The target was a bacterial heavy-metal-associated domain-containing protein.

Target sequence: MDTTILVVEQLRDRPTADRLRRLLDGEPGVAGVVALEERGEIYVKHNPARTPYTRLLARLEGEGFRARVKL

Starting nanobody, numbered sequentially along the chain: EVQLQASGGGFVQPGGSLRLSCAASGAISDSADTGWFRQAPGKEREFVSAILPSFGGLHYYADSVKGRFTISRDNSKNTVYLQMNSLRAEDTATYYCAWGEWRGSGLEVDYWGQGTQVTVSS

Modelled complex:
């Protein structure tokens, strides 16, 4: 299991945080999600062999979000 | 078997502070997620705060308590704490500690503590 921190430009309020959480939690290799709208950050616990972080980014970009991984 | 002993509740005036603690007896992994829930009479039990070693030690809070409550953990004592400042009448509830694992969007609880009553009143 890896933890990936995604920085999402549009993440500024709880409704957006709830939408992002639902989108990522729906991915098969995602085990847990914590969204921090005050930081614009989402912490994702995932199996990289099933759902690598690049797939997480692609899912968000496909929904119109601008996201990057925080190192 | 793990048993959880919560303490530190009491009566306090609005604006006051309390510190809750919850000691675990038995073997609990340092990597287990832990947190606090509360339940007011006639209401559903609600999430308050968690420490999430499975997310790199992230401290996470419900919106209603952000900036007023601070969660902490002492692994050498298998104890989790909740420092509650700037207390309000709406914080009145029975507070429960929990040990488990964060899955999906919430803490899946393996062990519940007995509740400790917090009453905030003039």

Nothing was measured in the lab; structures and outcomes alike were computed.

The first round made F55→L/R103→M in the binder. F55, in CDR2, lay against the target's G32, V33, V34, Y43 and K45, while R103, in CDR3, grazed its A31. With these adopted, the binder was predicted to bind more tightly, and this became the running best. L55 settled against the target's Y43, V44 and K45, and M103 brushed its A31 and K45. Leucine may have fitted better, or losing a positive charge near that lysine may have helped.

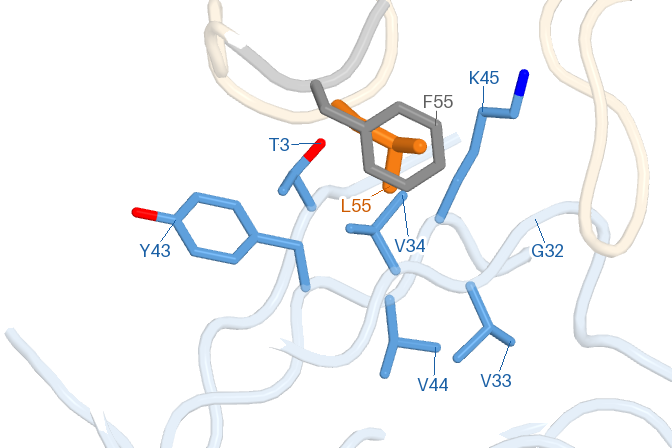
F55→L beside the target's V34, Y43, V44 and K45, with the old side chain gray, the new one orange and target residues blue. Only one of the repeated predictions is pictured each time, with dashes for its possible hydrogen bonds; the text goes by what most predictions agree on, which may be fewer bonds.

Round two tried T34→M/L55→F. The binder's T34, in CDR1, had no steady contact, and L55 touched the target's Y43, V44 and K45. Predicted binding suffered. M34 stayed clear of the target and F55 regained its original contacts, while the binder's S54 stopped resting against target K45. The ring may have crowded its neighbour, though an indirect effect of M34 remained possible.

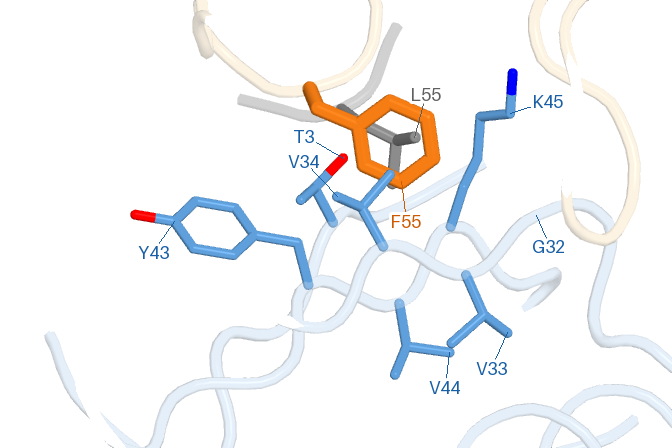
L55→F with the target's G32, V33, V34, Y43 and K45.

Next came M103→D/S105→R in CDR3. M103 had brushed the target's A31 and K45, and S105 its R21 and V33. The prediction was a far worse binder, with no reliable placement from which to read contacts. An arginine near the target's R21 could have been repelled, or the two new charges could have reshaped the loop.

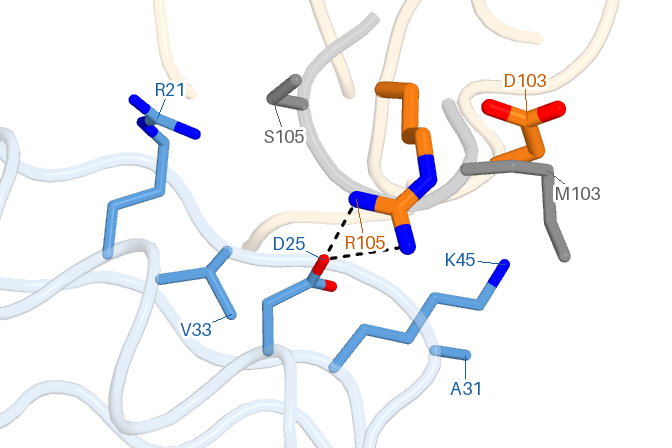
M103→D/S105→R near the target's R21, D25, A31 and K45.

Round four combined L55→T/L58→Y/G104→K/S105→D. The CDR2 leucines shared target Y43, with L58 also covering its V34 and L36. G104 hydrogen-bonded backbone to backbone with the target's A31 and V33, and S105 grazed its R21 and V33. The variant was expected to bind far more loosely, and its position was uncertain. Pairing with a strand brings main chains close, plausibly leaving no room for lysine at 104, although any of the four could have contributed.

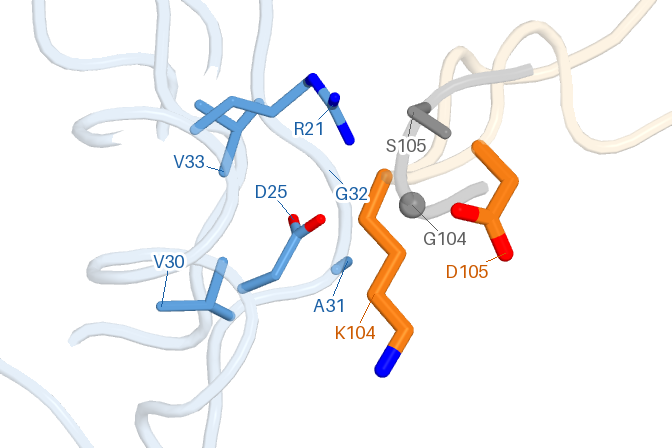
G104→K/S105→D beside the target's R21, A31, G32 and V33.

Round five made G56→L/L58→Y in CDR2, where G56 skimmed the target's T3 and L58 covered its V34, L36 and Y43. Modelled binding suffered badly, and no convincing complex emerged. Tyrosine may have been too large for that hydrophobic patch, or the loop may have needed glycine's backbone freedom.

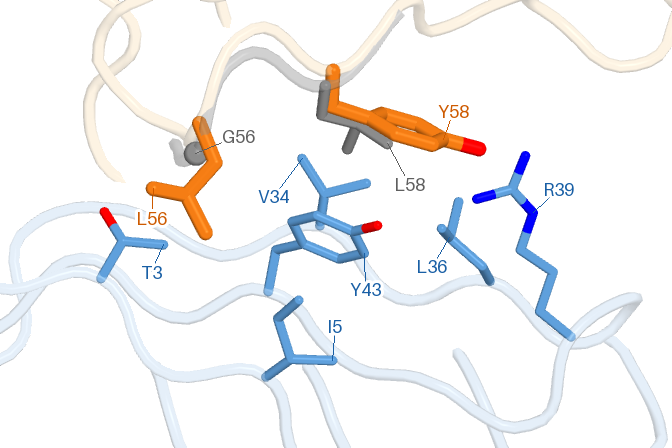
L58→Y/G56→L with the target's T3, V34, L36 and Y43.

In round six the replacements were G56→Y/E101→D/W102→V/G104→L. G56 had skimmed target T3, E101 formed a salt bridge with target K45, and G104 paired with the target's strand. W102 rested on the target's V34 and hydrogen-bonded to its V33 backbone and, through its own backbone, to K45. The result was a much weaker predicted binder, with no dependable orientation. Aspartate has a shorter reach and valine lacks the indole, so several CDR3 anchors were probably disturbed together.

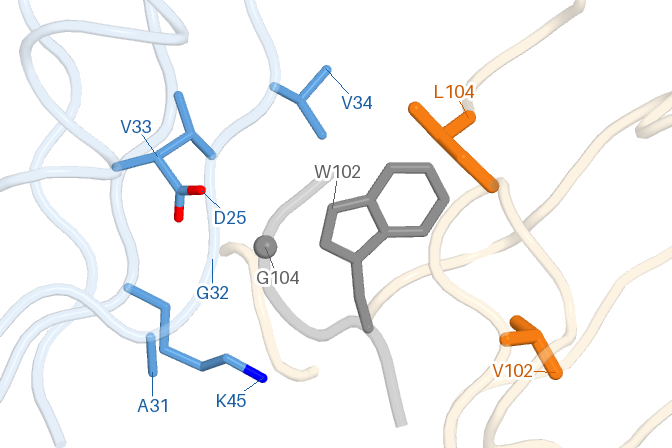
G104→L/W102→V laid onto the earlier design's pose, near the target's A31, V33, V34 and K45.

Round seven paired S54→D/G104→Q. S54, in CDR2, hydrogen-bonded to target K45 and, by its backbone, to target T3; G104 held the target's A31 and V33. This version was predicted to hold on far more loosely and could not be placed with confidence. Aspartate might have suited the lysine, which cast suspicion on the glutamine, though acid at 54 could also have competed with the binder's E101.

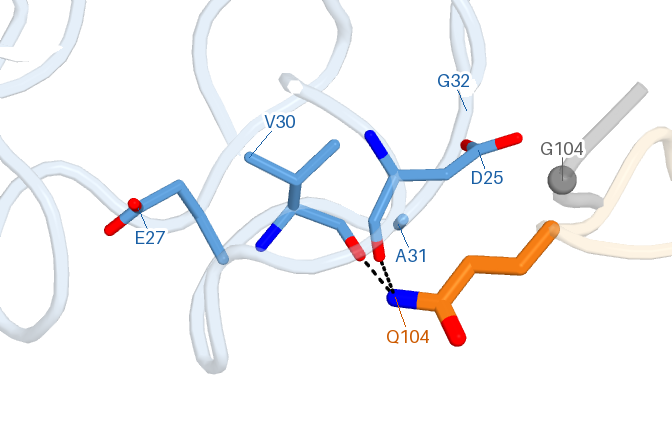
G104→Q beside the target's V30, A31 and G32.

T34→M/W102→F followed. The binder's T34 made no lasting contact, whereas W102 engaged the target's V33, V34 and K45. Computed binding fell sharply, leaving the arrangement unresolved. Since M34 had still allowed a defined complex in round two, phenylalanine was the likelier cause. It is aromatic, but smaller and without the indole NH that presumably bonded to the target's V33 backbone.

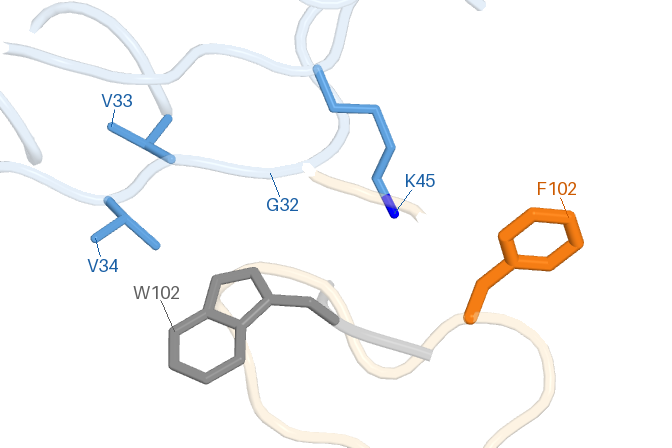
W102→F laid onto the earlier design's pose, with the target's V33, V34 and K45.

Round nine tried L55→I/G56→N/G104→S/S105→Q. L55 touched the target's Y43, V44 and K45, G104 paired with its strand, and G56 and S105 made only glancing contacts. The model gave a far poorer binder and no trustworthy complex. Isoleucine was a conservative choice, so losing a glycine from each loop seemed the more probable trouble.

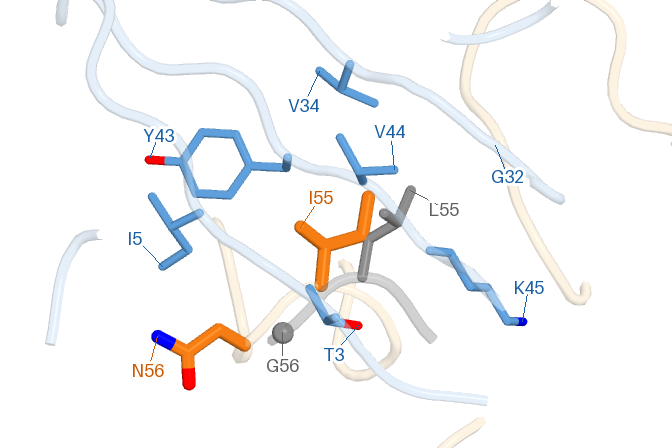
L55→I/G56→N near the target's T3, Y43, V44 and K45.

Round ten made L55→E/W102→L/G104→S/S105→T, altering the leucine against target Y43 and the CDR3 residues along the target's A31 to V34. With these in place, predicted binding was much looser and the binder had no clear seat. Glutamate might have reached target K45, but it put charge against an aromatic surface, while leucine could not supply tryptophan's side-chain hydrogen bond.

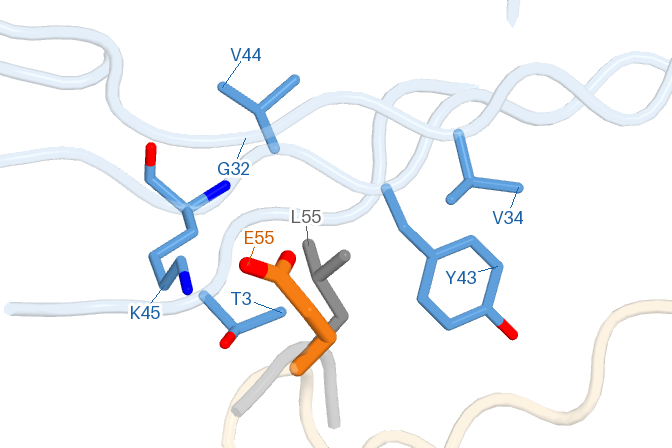
L55→E laid onto the earlier design's pose, beside the target's Y43, V44 and K45.

Round eleven tested L55→F/L58→Q, replacing both leucines around the target's Y43, one of which, L58, also covered its V34 and L36. Binding suffered heavily in the prediction, and no firm placement was found. F55 had been compatible with a defined complex before, so the polar glutamine on a hydrophobic patch was the stronger suspect.

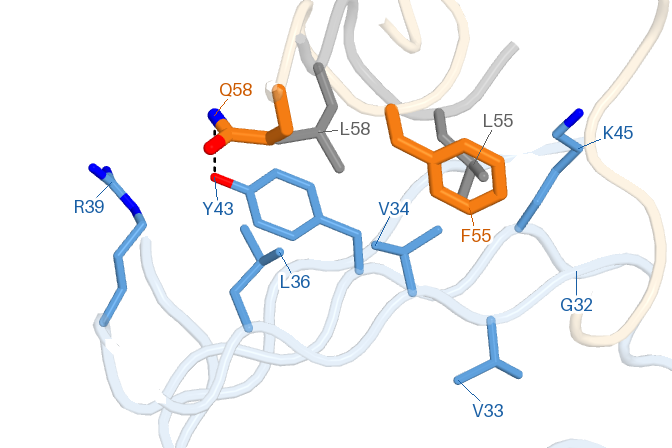
L55→F/L58→Q with the target's V34, L36, Y43 and K45.

Then came S54→Y/L58→I/E101→Q/W102→E. S54, E101 and W102 all bonded to the target's K45, and L58 lay over its V34, L36 and Y43. The forecast was a far worse binder whose contacts could not be trusted. Glutamine gave up the salt bridge's charge, tyrosine added bulk, and glutamate replaced the ring against target V34, so the network around the lysine probably came apart.

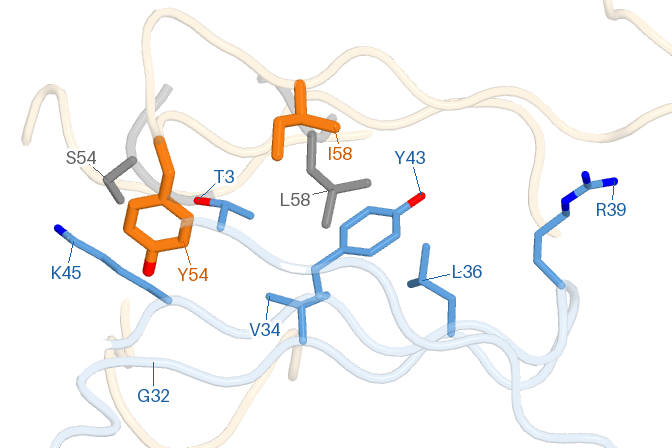
L58→I/S54→Y near the target's T3, L36, Y43 and K45.

Round thirteen used S54→Q/L55→F/L58→Q/G104→V. The three CDR2 residues spanned the target's T3, L36, Y43 and K45, and G104 bonded to its A31 and V33. The variant was modelled as binding far more loosely, again without a settled position. It contained the pair from round eleven, so it revealed little about the other two replacements.

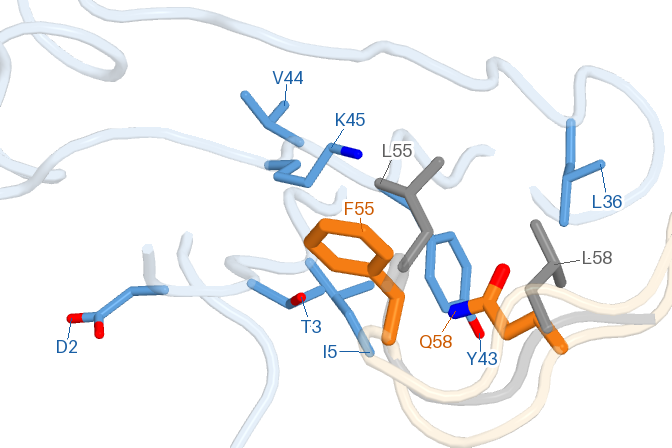
L55→F/L58→Q laid onto the earlier design's pose, with the target's L36, Y43 and K45.

Round fourteen made L58→F/G104→A, at the leucine over the target's V34, L36 and Y43 and the glycine paired with its strand. Predicted binding dropped steeply, and the complex was ill defined. Both new residues were nonpolar, which suggested a problem of shape: a ring too large at 58, or even a methyl group too much at 104.

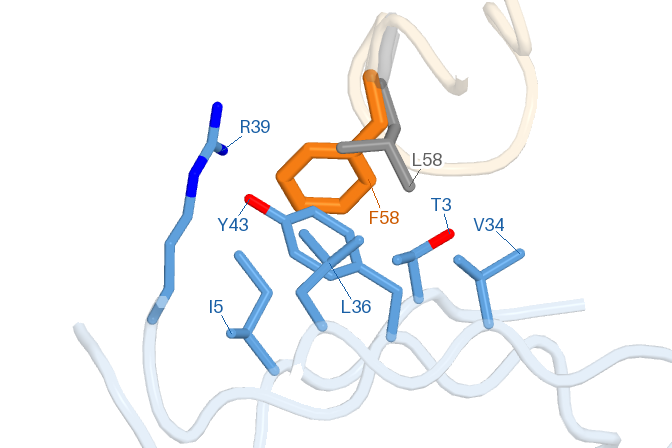
L58→F laid onto the earlier design's pose, beside the target's V34, L36 and Y43.

Round fifteen introduced S54→P/L55→P/G56→P/G104→T, covering the CDR2 stretch that met the target's T3, Y43 and K45, and the strand-pairing glycine. This gave a much worse binder by prediction, with no credible docking. Three consecutive prolines restrict the backbone and remove its NH donors, so CDR2 probably changed shape, on top of any cost at 104.

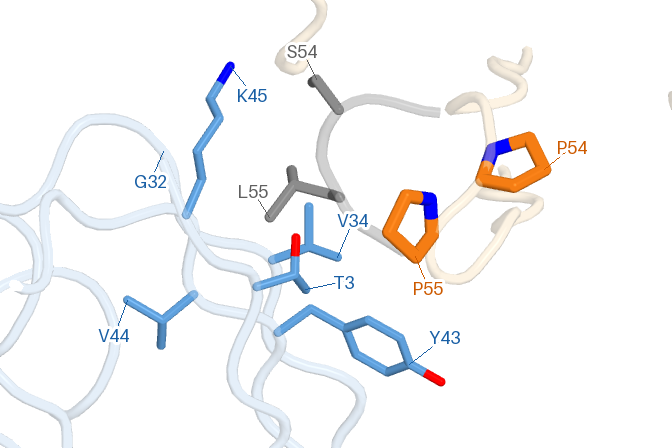
L55→P/S54→P laid onto the earlier design's pose, near the target's T3, Y43 and K45.

Round sixteen tried E101→W/G104→T. E101 had supplied the salt bridge to target K45, and G104 the main-chain bonds to target A31 and V33. The binder was expected to grip far more weakly, and its location was doubtful. Either losing the charge pair or crowding the strand with a branched side chain could have explained it.

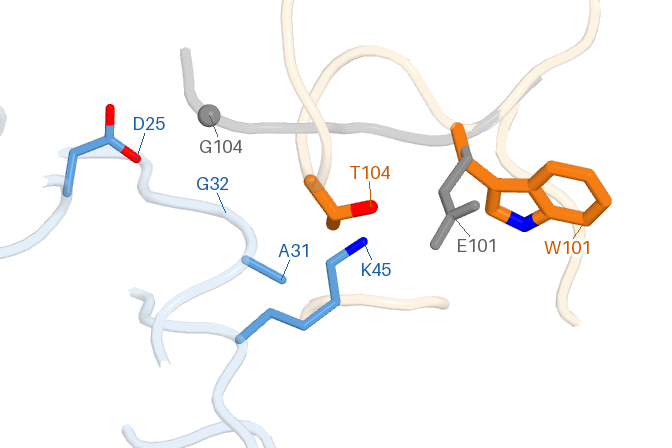
G104→T/E101→W laid onto the earlier design's pose, with the target's A31, G32 and K45.

Round seventeen made I28→T/S54→T. I28, in CDR1, had no steady contact; S54 bonded to the target's T3 and K45 and lay against the lysine. Predicted binding improved, and both replacements entered the running best. T28 remained off the interface, and T54 kept both interactions with target K45 but lost the backbone bond to T3. Threonine retains the hydroxyl, and its methyl may have steadied the loop, but the contacts did not explain the gain.

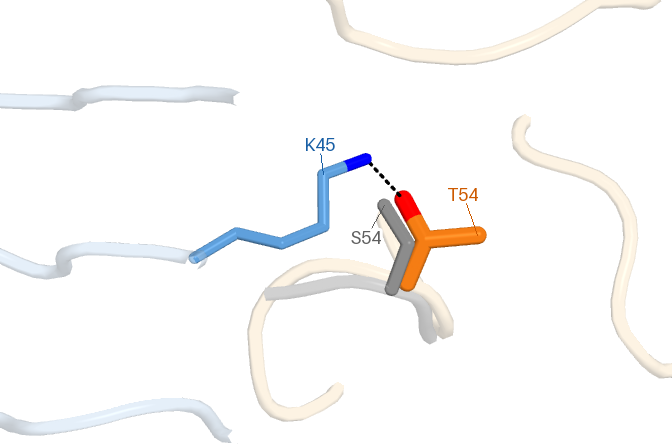
S54→T beside the target's K45.

Round eighteen tested L52→Y/G56→D/G104→F/S105→A. L52, in CDR2, lightly touched target V34, G56 target T3, and S105 target R21 and V33, while G104 paired with the strand. The outcome was a far weaker predicted binder that could not be reliably positioned. A ring at 104 seemed hard to accommodate, in keeping with every other variant there, though the remaining replacements could have shared the blame.

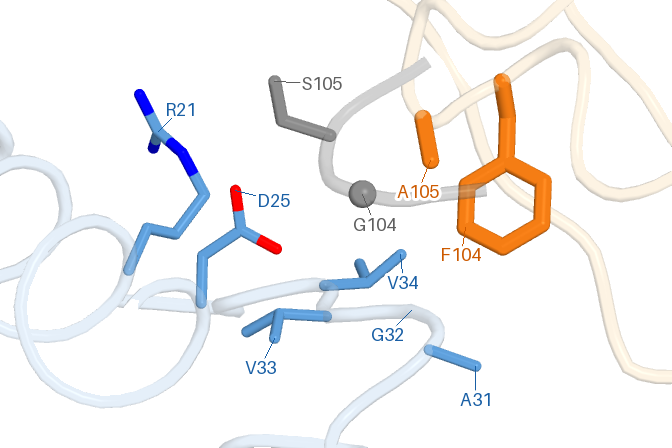
G104→F/S105→A laid onto the earlier design's pose, near the target's R21, A31 and V33.

Round nineteen combined T34→K/P53→V/L55→V/L107→F. Only L55 had steady contacts, by then with the target's V34, Y43, V44 and K45. With all four adopted, the binder was predicted to bind more tightly and became the running best. V55 kept the target's Y43 and K45, and the other three made no lasting contact. A compact side chain may have suited 55, or the others may have adjusted the loops; the contacts alone did not account for it.

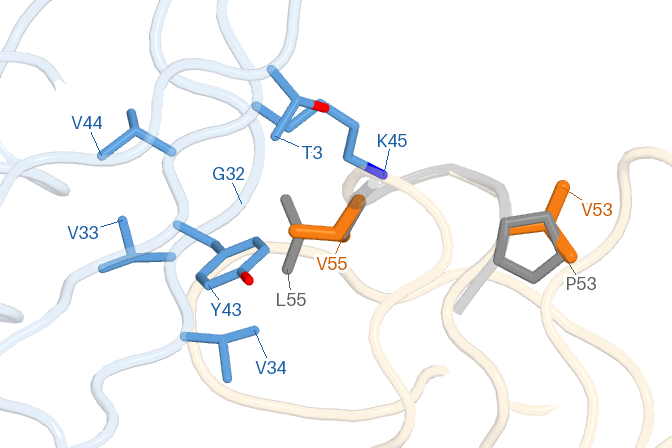
L55→V/P53→V with the target's V34, Y43, V44 and K45.

That design was the overall best, with a confidently modelled interface and predicted binding far better than the start. It carried I28→T/T34→K/P53→V/S54→T/F55→V/R103→M/L107→F, and its G56 backbone hydrogen-bonded to the target's T3.

Final sequence: EVQLQASGGGFVQPGGSLRLSCAASGATSDSADKGWFRQAPGKEREFVSAILVTVGGLHYYADSVKGRFTISRDNSKNTVYLQMNSLRAEDTATYYCAWGEWMGSGFEVDYWGQGTQVTVSS

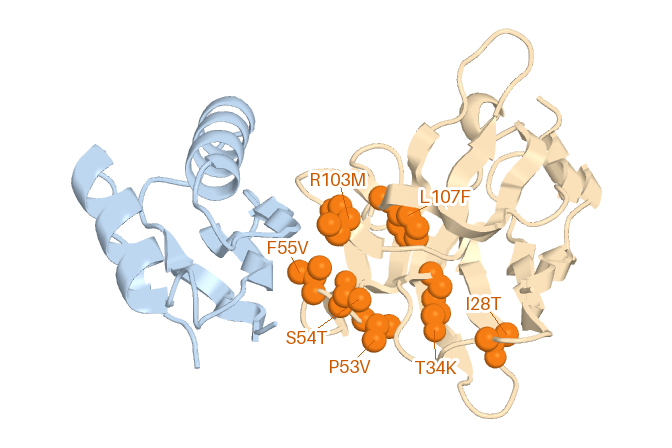
The whole final complex, with the target pale blue, the binder pale orange and side chains that differ from the start as orange spheres.

Taken together, the predictions favored a binder that covered the target's hydrophobic strand surface, paired with its backbone and surrounded its K45. In CDR3 that meant glycine at 104 against the target's A31 and V33, tryptophan at 102 for its V33 and V34, and glutamate at 101 for its K45. In CDR2 it meant a small hydroxyl side chain at 54, a modest aliphatic one at 55, glycine at 56, and leucine at 58 over the target's V34, L36 and Y43. The framework, never varied, added Y60 against the target's V34 and L36, and salt bridges from D63 to its R14 and from K66 to its E38.

The predictions disfavored variants that put any side chain at 104, a ring or polar group at 58, or something else in place of the binder's G56, E101, W102 or S105. No replacement was tested alone, so these preferences remained inferences, but every predicted gain came from leaving those residues intact and adjusting the positions around them.